Q: The target is a DUF3052 domain-containing protein from Deinococcus: MHLKPELRIQVFGEPQPTPEEHITGNTTADPDAVVAHAHNQQELEALLPDLRGAIKKNTLIWLLYPKGNKAFHRDTIHTFMRTQGLQGTSMISVDKIWSAMRFKMLD

The starting binder is an antibody Fv: VH: QVQLVQSGAEVKKPGSSVKVSCKASGYTLASYALHWVRQAPGQGLEWMGVIFPSLDILDYNQRFKGRVTITADESTSTAYMELSSLRSEDTAVYYCAREADDENYLDYWGQGTLVTVSS VL: DIVMTQTPLSLSVTPGQPASISCRSSRSYYFGFAILEVHWYLQKPGQSPQLLIYKASDRAIGVPDRFSGSGSGTDFTLKISRVEAEDVGVYYCSQKLLNSVTFGQGTKLEIK

Here is the predicted structure of the unmutated complex.
Amino acid sequence: MHLKPELRIQVFGEPQPTPEEHITGNTTADPDAVVAHAHNQQELEALLPDLRGAIKKNTLIWLLYPKGNKAFHRDTIHTFMRTQGLQGTSMISVDKIWSAMRFKMLD
Amino acid sequence: QVQLVQSGAEVKKPGSSVKVSCKASGYTLASYALHWVRQAPGQGLEWMGVIFPSLDILDYNQRFKGRVTITADESTSTAYMELSSLRSEDTAVYYCAREADDENYLDYWGQGTLVTVSS
Amino acid sequence: DIVMTQTPLSLSVTPGQPASISCRSSRSYYFGFAILEVHWYLQKPGQSPQLLIYKASDRAIGVPDRFSGSGSGTDFTLKISRVEAEDVGVYYCSQKLLNSVTFGQGTKLEIK
């Protein structure tokens, strides 16, 4: 999936260790893509209502999560997101701190 | 320790199918992405597809146009890659390779399975 | 699609001399900003590929410190400070985009 220069991106949550390499949003209205950051389960649960309000059927959905947290890792995140009607479709390493999982809405 | 052991070499005729197995030990097969990569004689590495059972991820290189089927059997800790409608240019060594936890690199590779397609 | 270009495609080195292999990616970003990480594999004669360098610069377990990786953006380099006979083989750089993996063409290293 290529991000084109004209994509409207809305960012949720705050990165902590290295903001210089981080995604910055360029819109808050009717985004083509949402990029969320969560350090733990509590942060993920807190951002979900606003994220849901921003997404539509074709919105690109990415969740960044930190590496090395056994209580909050890809399997636990996927299991929880499934209960929220979101299915994982890709997993990638972003950098030394962050990994990302792409989601789609379940019908 | 992690190990991926593949099935033995095969000789096939054009138009037939081949199914290569990859038995995983030392880890839970469903919990990691497993890729299939092939290498024609004297050529480089070509990605074929990936399965990540616990995330319900299954994806293929479009170059193969539906000729590849990747599956996993958790009860035997074995993944499979089936290539149908074989052609002579499908002669290659086929590898399975595991993706590292939360990373983009392949940390363990199977020993490879030579598939020879000849008339 | 990512295209990864390695140079040189073949390298013949006197033992004890340095070697350098370049890898250029057709893409410098993921999600409109992210840096794509490059990984290096070595395939010794008659063997499967094995992880050598990951995340551009980190050595895999058991890899000697004469191997080093560097680079960012689109340009990445693998260096061997002093080539030894056991270093013979084909070196591949690699990146992942979404679910798919792309490899460079490979660089064959031989001893003179």

How does it sit?

A: The structures and binding effects here are all computed, not measured. H: and L: mark the binder's heavy and light chains, each numbered sequentially; unprefixed residues are the target's.

CDR-H2 lies against Arg74, His78 and Met101, with H:Asp56 pairing with Arg82. The acidic CDR-H3 forms salt bridges to Arg74 and Lys67. CDR-L1 covers a largely hydrophobic patch including Trp62 and Ile92, while both CDR3 loops hydrogen-bond to the strand running from Thr89 to Ser93.

Q: L:Asp58, in CDR-L2, has no lasting target contact. Does L:D58N improve complementarity?

A: No, predicted binding is about the same. The asparagine makes no lasting contact either, although H:Asp102 loses its links to Tyr65 and Arg74. The starting design remains the parent, the best so far.

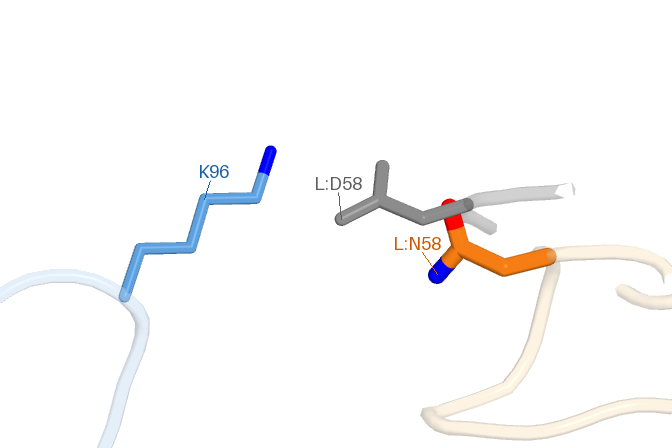
L:D58N near Lys96, with the old side chain gray, the new one orange and target residues blue. Each close-up shows one of several predicted models, with close polar atoms joined by dashes; the text follows the consensus of the predictions, so the two can differ.

Q: H:Leu55, in CDR-H2, rests against His78 and Met101, and its backbone bonds to Gln87. Is H:L55F a stronger binder, a weaker one, or no change?

A: A stronger binder, by prediction, and the new parent. Phenylalanine keeps those contacts and adds Arg74 and Met91, while H:Phe52 and H:Ile57 also reach Met91. The ring plausibly fills this site better than leucine.

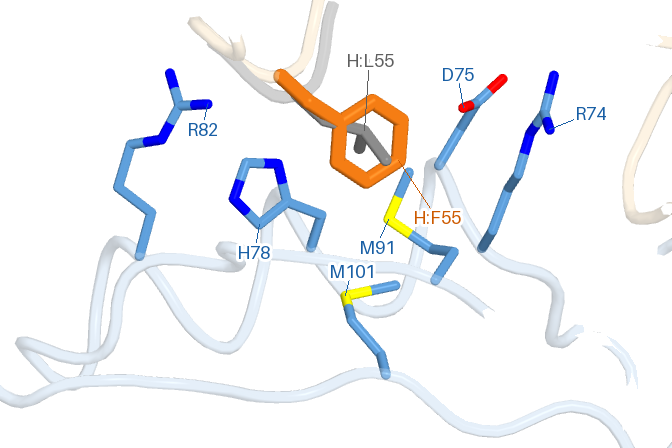
H:L55F among Arg74, His78, Met91 and Met101.

Q: H:Tyr32, in CDR-H1, only grazes Arg74. Does H:Y32F retain, exceed or fall short of the parent's binding?

A: It is predicted to retain it. Phenylalanine grazes Arg74 too, so the hydroxyl seems to contribute little. The parent stays.

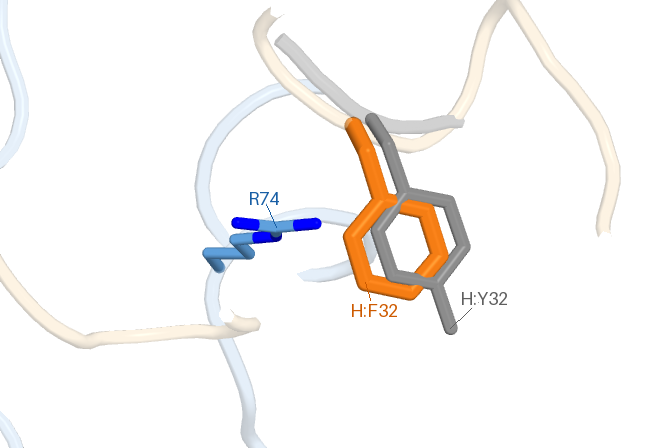
H:Y32F beside Arg74.

Q: In the parent, L:Tyr30 of CDR-L1 leans on Trp62. Is L:Y30P an upgrade?

A: Yes, a predicted upgrade, and it is carried forward. Proline has no steady contact itself, but L:Phe31 now meets Ile92 and L:Ala34 meets Val94. Because proline restricts the backbone, it may favor a loop shape that places its neighbors better.

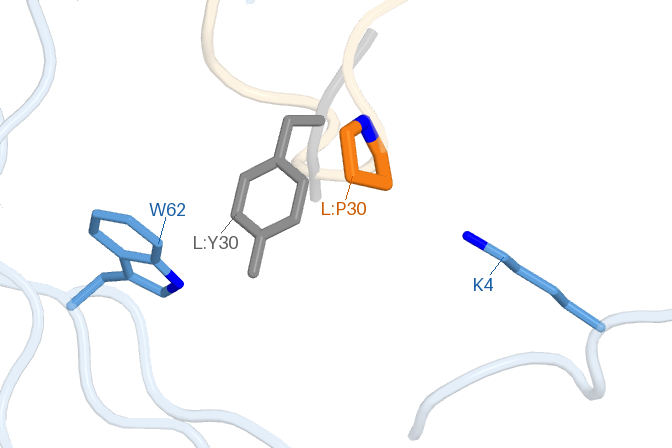
L:Y30P with Lys4 and Trp62.

Q: L:Glu37, in CDR-L1, hydrogen-bonds to Ser93. Does L:E37D hurt or help?

A: It hurts predicted binding and is dropped. Aspartate only brushes Ser93, and H:Asp102 loses Tyr65 and Ser99. The charge is the same, but the side chain is one carbon shorter and probably cannot span the gap.

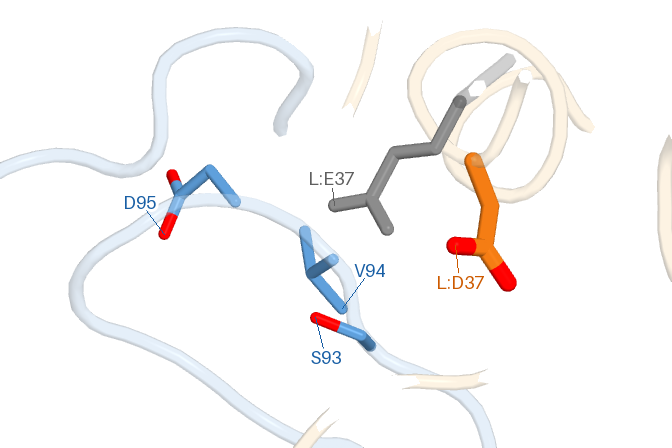
L:E37D near Ser93, Val94 and Asp95.

Q: L:Ala34, in the same loop, sits against Val94. Does L:A34G make for a better fit?

A: No, modelled binding worsens, so alanine stays. Glycine merely skims Ile92 and Ser93, and the backbone hydrogen bond between L:Ile35 and Val94 disappears. Removing the methyl group likely costs packing and loosens the loop.

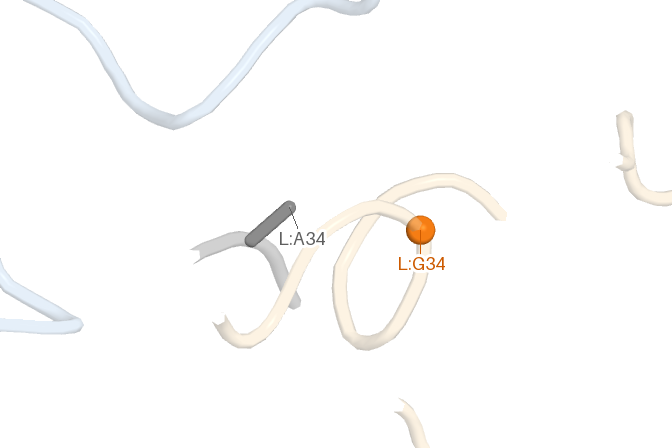
L:A34G, with the old binder laid onto the new pose and no target residue close enough to draw.

Q: H:Phe55 touches Arg74, His78, Met91 and Met101. Where does H:F55I belong: stronger, weaker or no change?

A: No change is predicted, and phenylalanine is kept. Isoleucine loses Met91 but holds the others and adds a backbone bond to His78, while H:Ser54 bonds to Asp75. These gains may offset the loss. Neither an aromatic ring nor the Met91 contact seems essential to the earlier advantage over leucine.

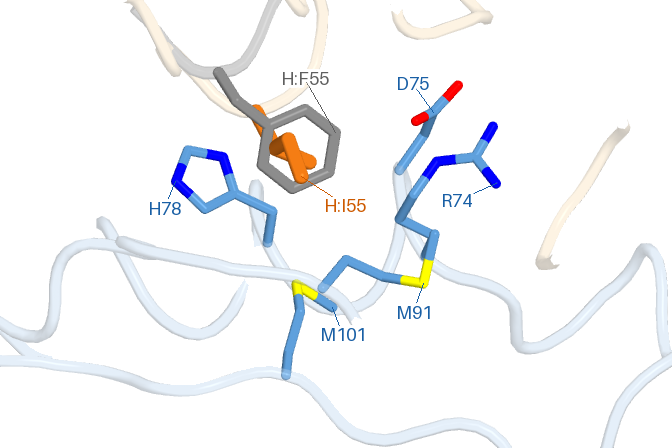
H:F55I among Arg74, Asp75, His78, Met91 and Met101.

Q: L:Asp58 still has no lasting contact, but the parent now carries H:L55F and L:Y30P. Does L:D58N match, beat or trail it?

A: It trails far behind in predicted binding and is discarded. Asparagine again has no steady partner, while H:Asn104 loses Ser93 and H:Asp102 loses Ser99. Contacts at the replaced position do not explain this, but a replacement that is neutral in one background can evidently be costly in another.

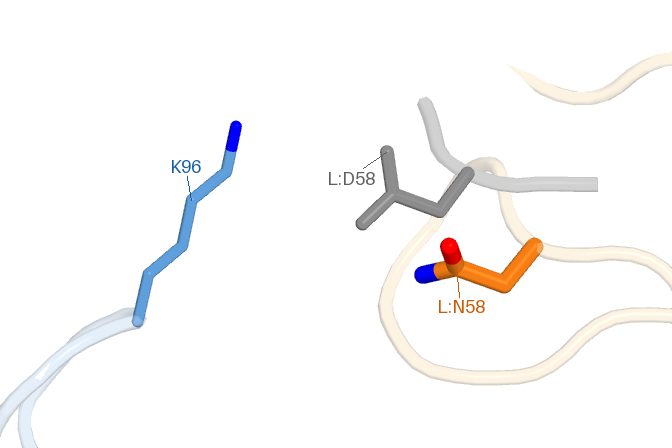
L:D58N in the updated parent, near Lys96.

Q: L:Phe31, in CDR-L1, lies against Trp62 and Ile92. Would L:F31H be an upgrade?

A: No, a predicted downgrade, and the parent stands. Histidine leaves both partners and rests on Pro5. Its more polar ring is probably a poor match for that hydrophobic surface.

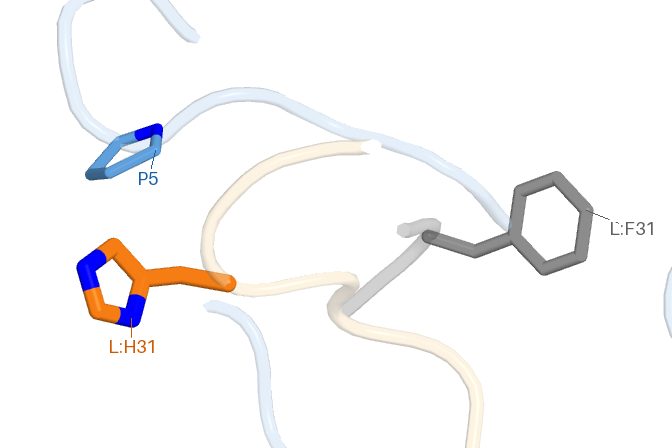
L:F31H near Pro5, with the old binder laid onto the new pose.

Q: Next door, L:Gly32 lightly touches Glu21, His22 and Ile23. Does L:G32H help or hurt?

A: Neither, in the model, so glycine remains. Histidine settles against Ile9, Ile23 and Val35, while L:Ile35 loses Glu21. There is apparently room, but burying a polar ring among aliphatic residues may cancel the benefit of filling it.

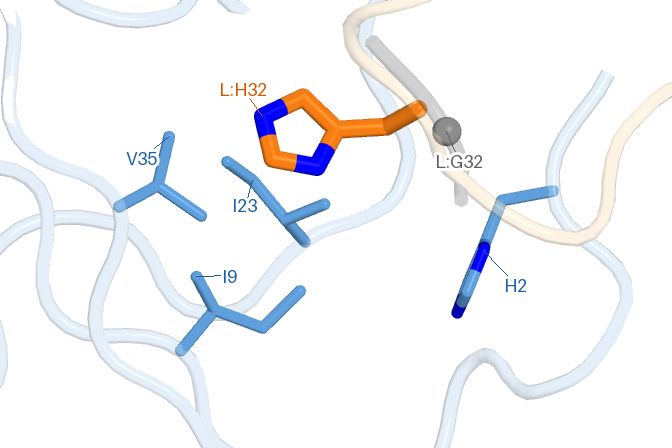
L:G32H among His2, Ile9, Ile23 and Val35.

Q: H:Asn104, in CDR-H3, contacts Ile92 and Ser93 and hydrogen-bonds to the Ser93 backbone. Does H:N104V improve complementarity?

A: No, computed binding is far worse, and asparagine is kept. Valine holds only Ile92, and H:Asp102 loses Tyr65. Its side chain cannot hydrogen-bond, which likely removes an anchor for the whole loop.

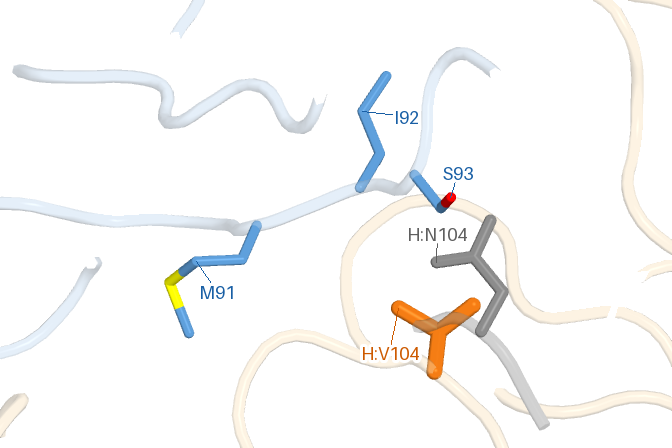
H:N104V beside Met91, Ile92 and Ser93.

Q: Back at L:Phe31, against Trp62 and Ile92, is L:F31L stronger, weaker or unchanged?

A: Stronger, as predicted, and it becomes the parent. Leucine keeps both partners, and L:Glu37 now nestles against Ser93. Taken with histidine, this suggests the site wants a nonpolar side chain, and that a compact one fits more comfortably than a ring.

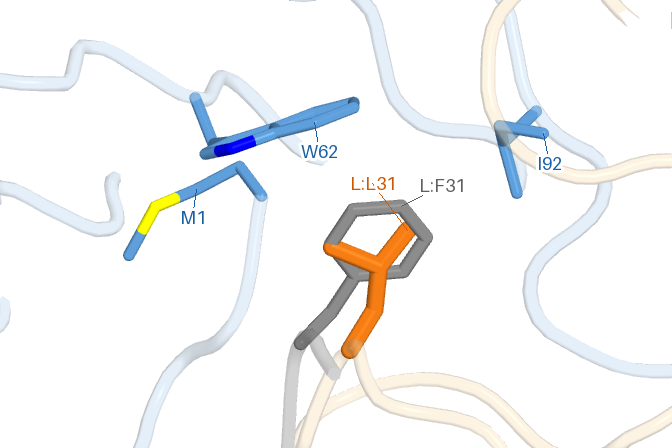
L:F31L with Met1, Trp62 and Ile92.

Q: L:Arg27, in CDR-L1, has no steady target contact. Does L:R27H retain, exceed or fall short of the parent's binding?

A: It is predicted to fall far short and is dropped. Histidine has no steady contact either, yet L:Pro30 loses His2, L:Leu31 loses Ile92 and H:Asp101 loses His73. Arginine may support the loop's shape indirectly, though the contacts do not establish that.

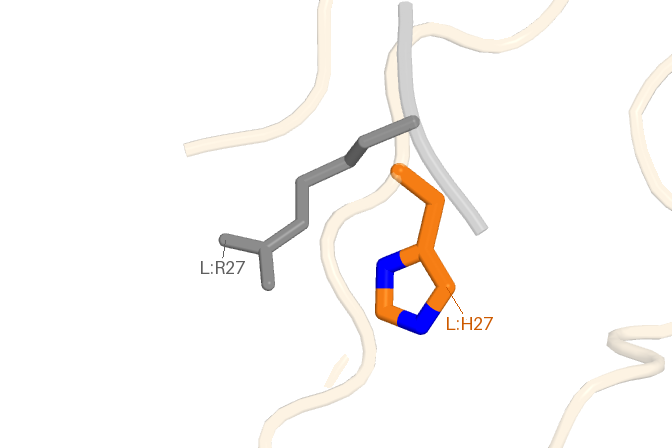
L:R27H, with the old binder laid onto the new pose and no target residue near enough to show.

Q: L:Leu98, in CDR-L3, presses against Trp62. Is L:L98I an upgrade?

A: No, the prediction is a downgrade, so leucine stays. Isoleucine still meets Trp62, but L:Leu31 loses Ile92. Branching closer to the backbone may disturb how these light-chain residues share the patch.

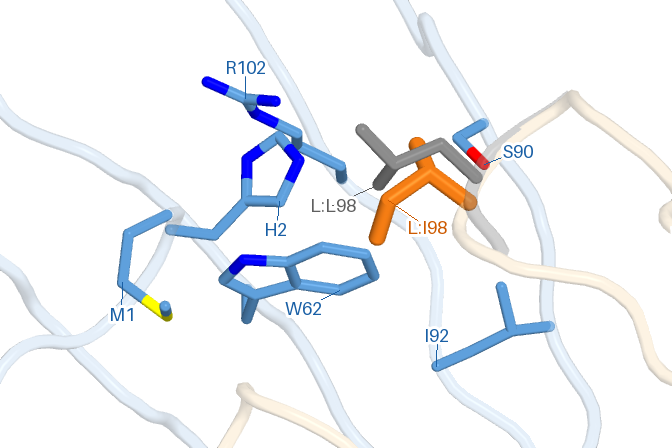
L:L98I near Trp62, Ser90, Ile92 and Arg102.

Q: H:Ile57, in CDR-H2, covers Thr89 and Met91. Does H:I57L hurt or help?

A: Neither is predicted, and the parent is unchanged. Leucine keeps Thr89 and gives up Met91, which again suggests that an individual Met91 side-chain contact is dispensable.

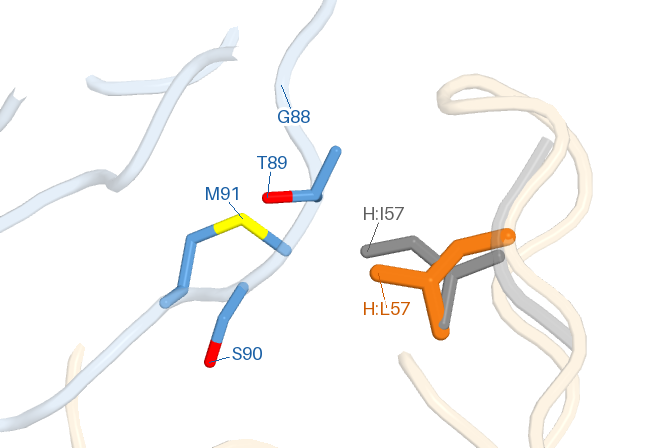
H:I57L alongside Gly88, Thr89, Ser90 and Met91.

Q: H:Asp102, in CDR-H3, lies against Tyr65 and hydrogen-bonds to it, while its backbone bonds to Ser99. Does H:D102E improve the fit?

A: No, predicted binding worsens, and aspartate is kept. Glutamate trades those partners for Lys67 and the Gly68 backbone, and H:Asp101 loses His73. The extra carbon probably carries the carboxylate past its best position.

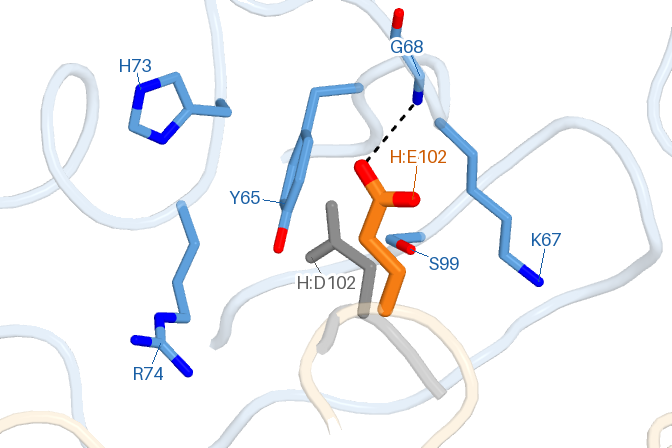
H:D102E among Tyr65, Lys67, Gly68, His73, Arg74 and Ser99.

Q: Which design comes out best overall?

A: The one carrying H:L55F, L:Y30P and L:F31L. It is predicted to bind far better than the start, with a confidently modelled interface.

Its sequence is: VH: QVQLVQSGAEVKKPGSSVKVSCKASGYTLASYALHWVRQAPGQGLEWMGVIFPSFDILDYNQRFKGRVTITADESTSTAYMELSSLRSEDTAVYYCAREADDENYLDYWGQGTLVTVSS VL: DIVMTQTPLSLSVTPGQPASISCRSSRSYPLGFAILEVHWYLQKPGQSPQLLIYKASDRAIGVPDRFSGSGSGTDFTLKISRVEAEDVGVYYCSQKLLNSVTFGQGTKLEIK

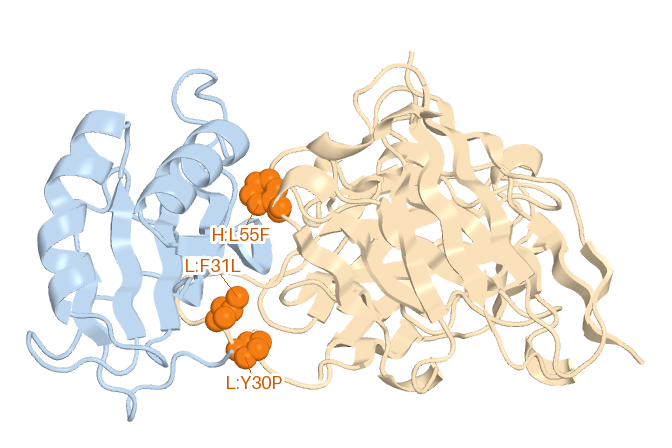
The whole final complex, with the target pale blue, the binder pale orange and side chains that differ from the start as orange spheres.

Q: What does this target want from a binder?

A: The predictions favor nonpolar side chains of the right shape in two places. Near His78 and Met101, phenylalanine or isoleucine at H:55 does better than leucine. Around Trp62 and Ile92, leucine is preferred at both L:31 and L:98. Proline at L:30 and alanine at L:34 appear to position CDR-L1, whose L:Phe33 reaches widely across the hydrophobic surface in the final model.

They also favor polar groups with the right reach: H:Asn104 and L:Glu37 for Ser93, and H:Asp102 for Tyr65. H:Asp56, H:Asp101 and H:Glu103 pair with Arg82, Arg74 and Lys67, though no replacement tests them. H:32, H:57 and L:32 tolerate the replacements tried, without gain.

The predictions argue against removing the H:Asn104 hydrogen bond, changing the length of the acids at L:37 and H:102, or placing histidine at L:31 or glycine at L:34. They also favor keeping L:Arg27 and L:Asp58, since a residue with no steady target contact is not necessarily free to change.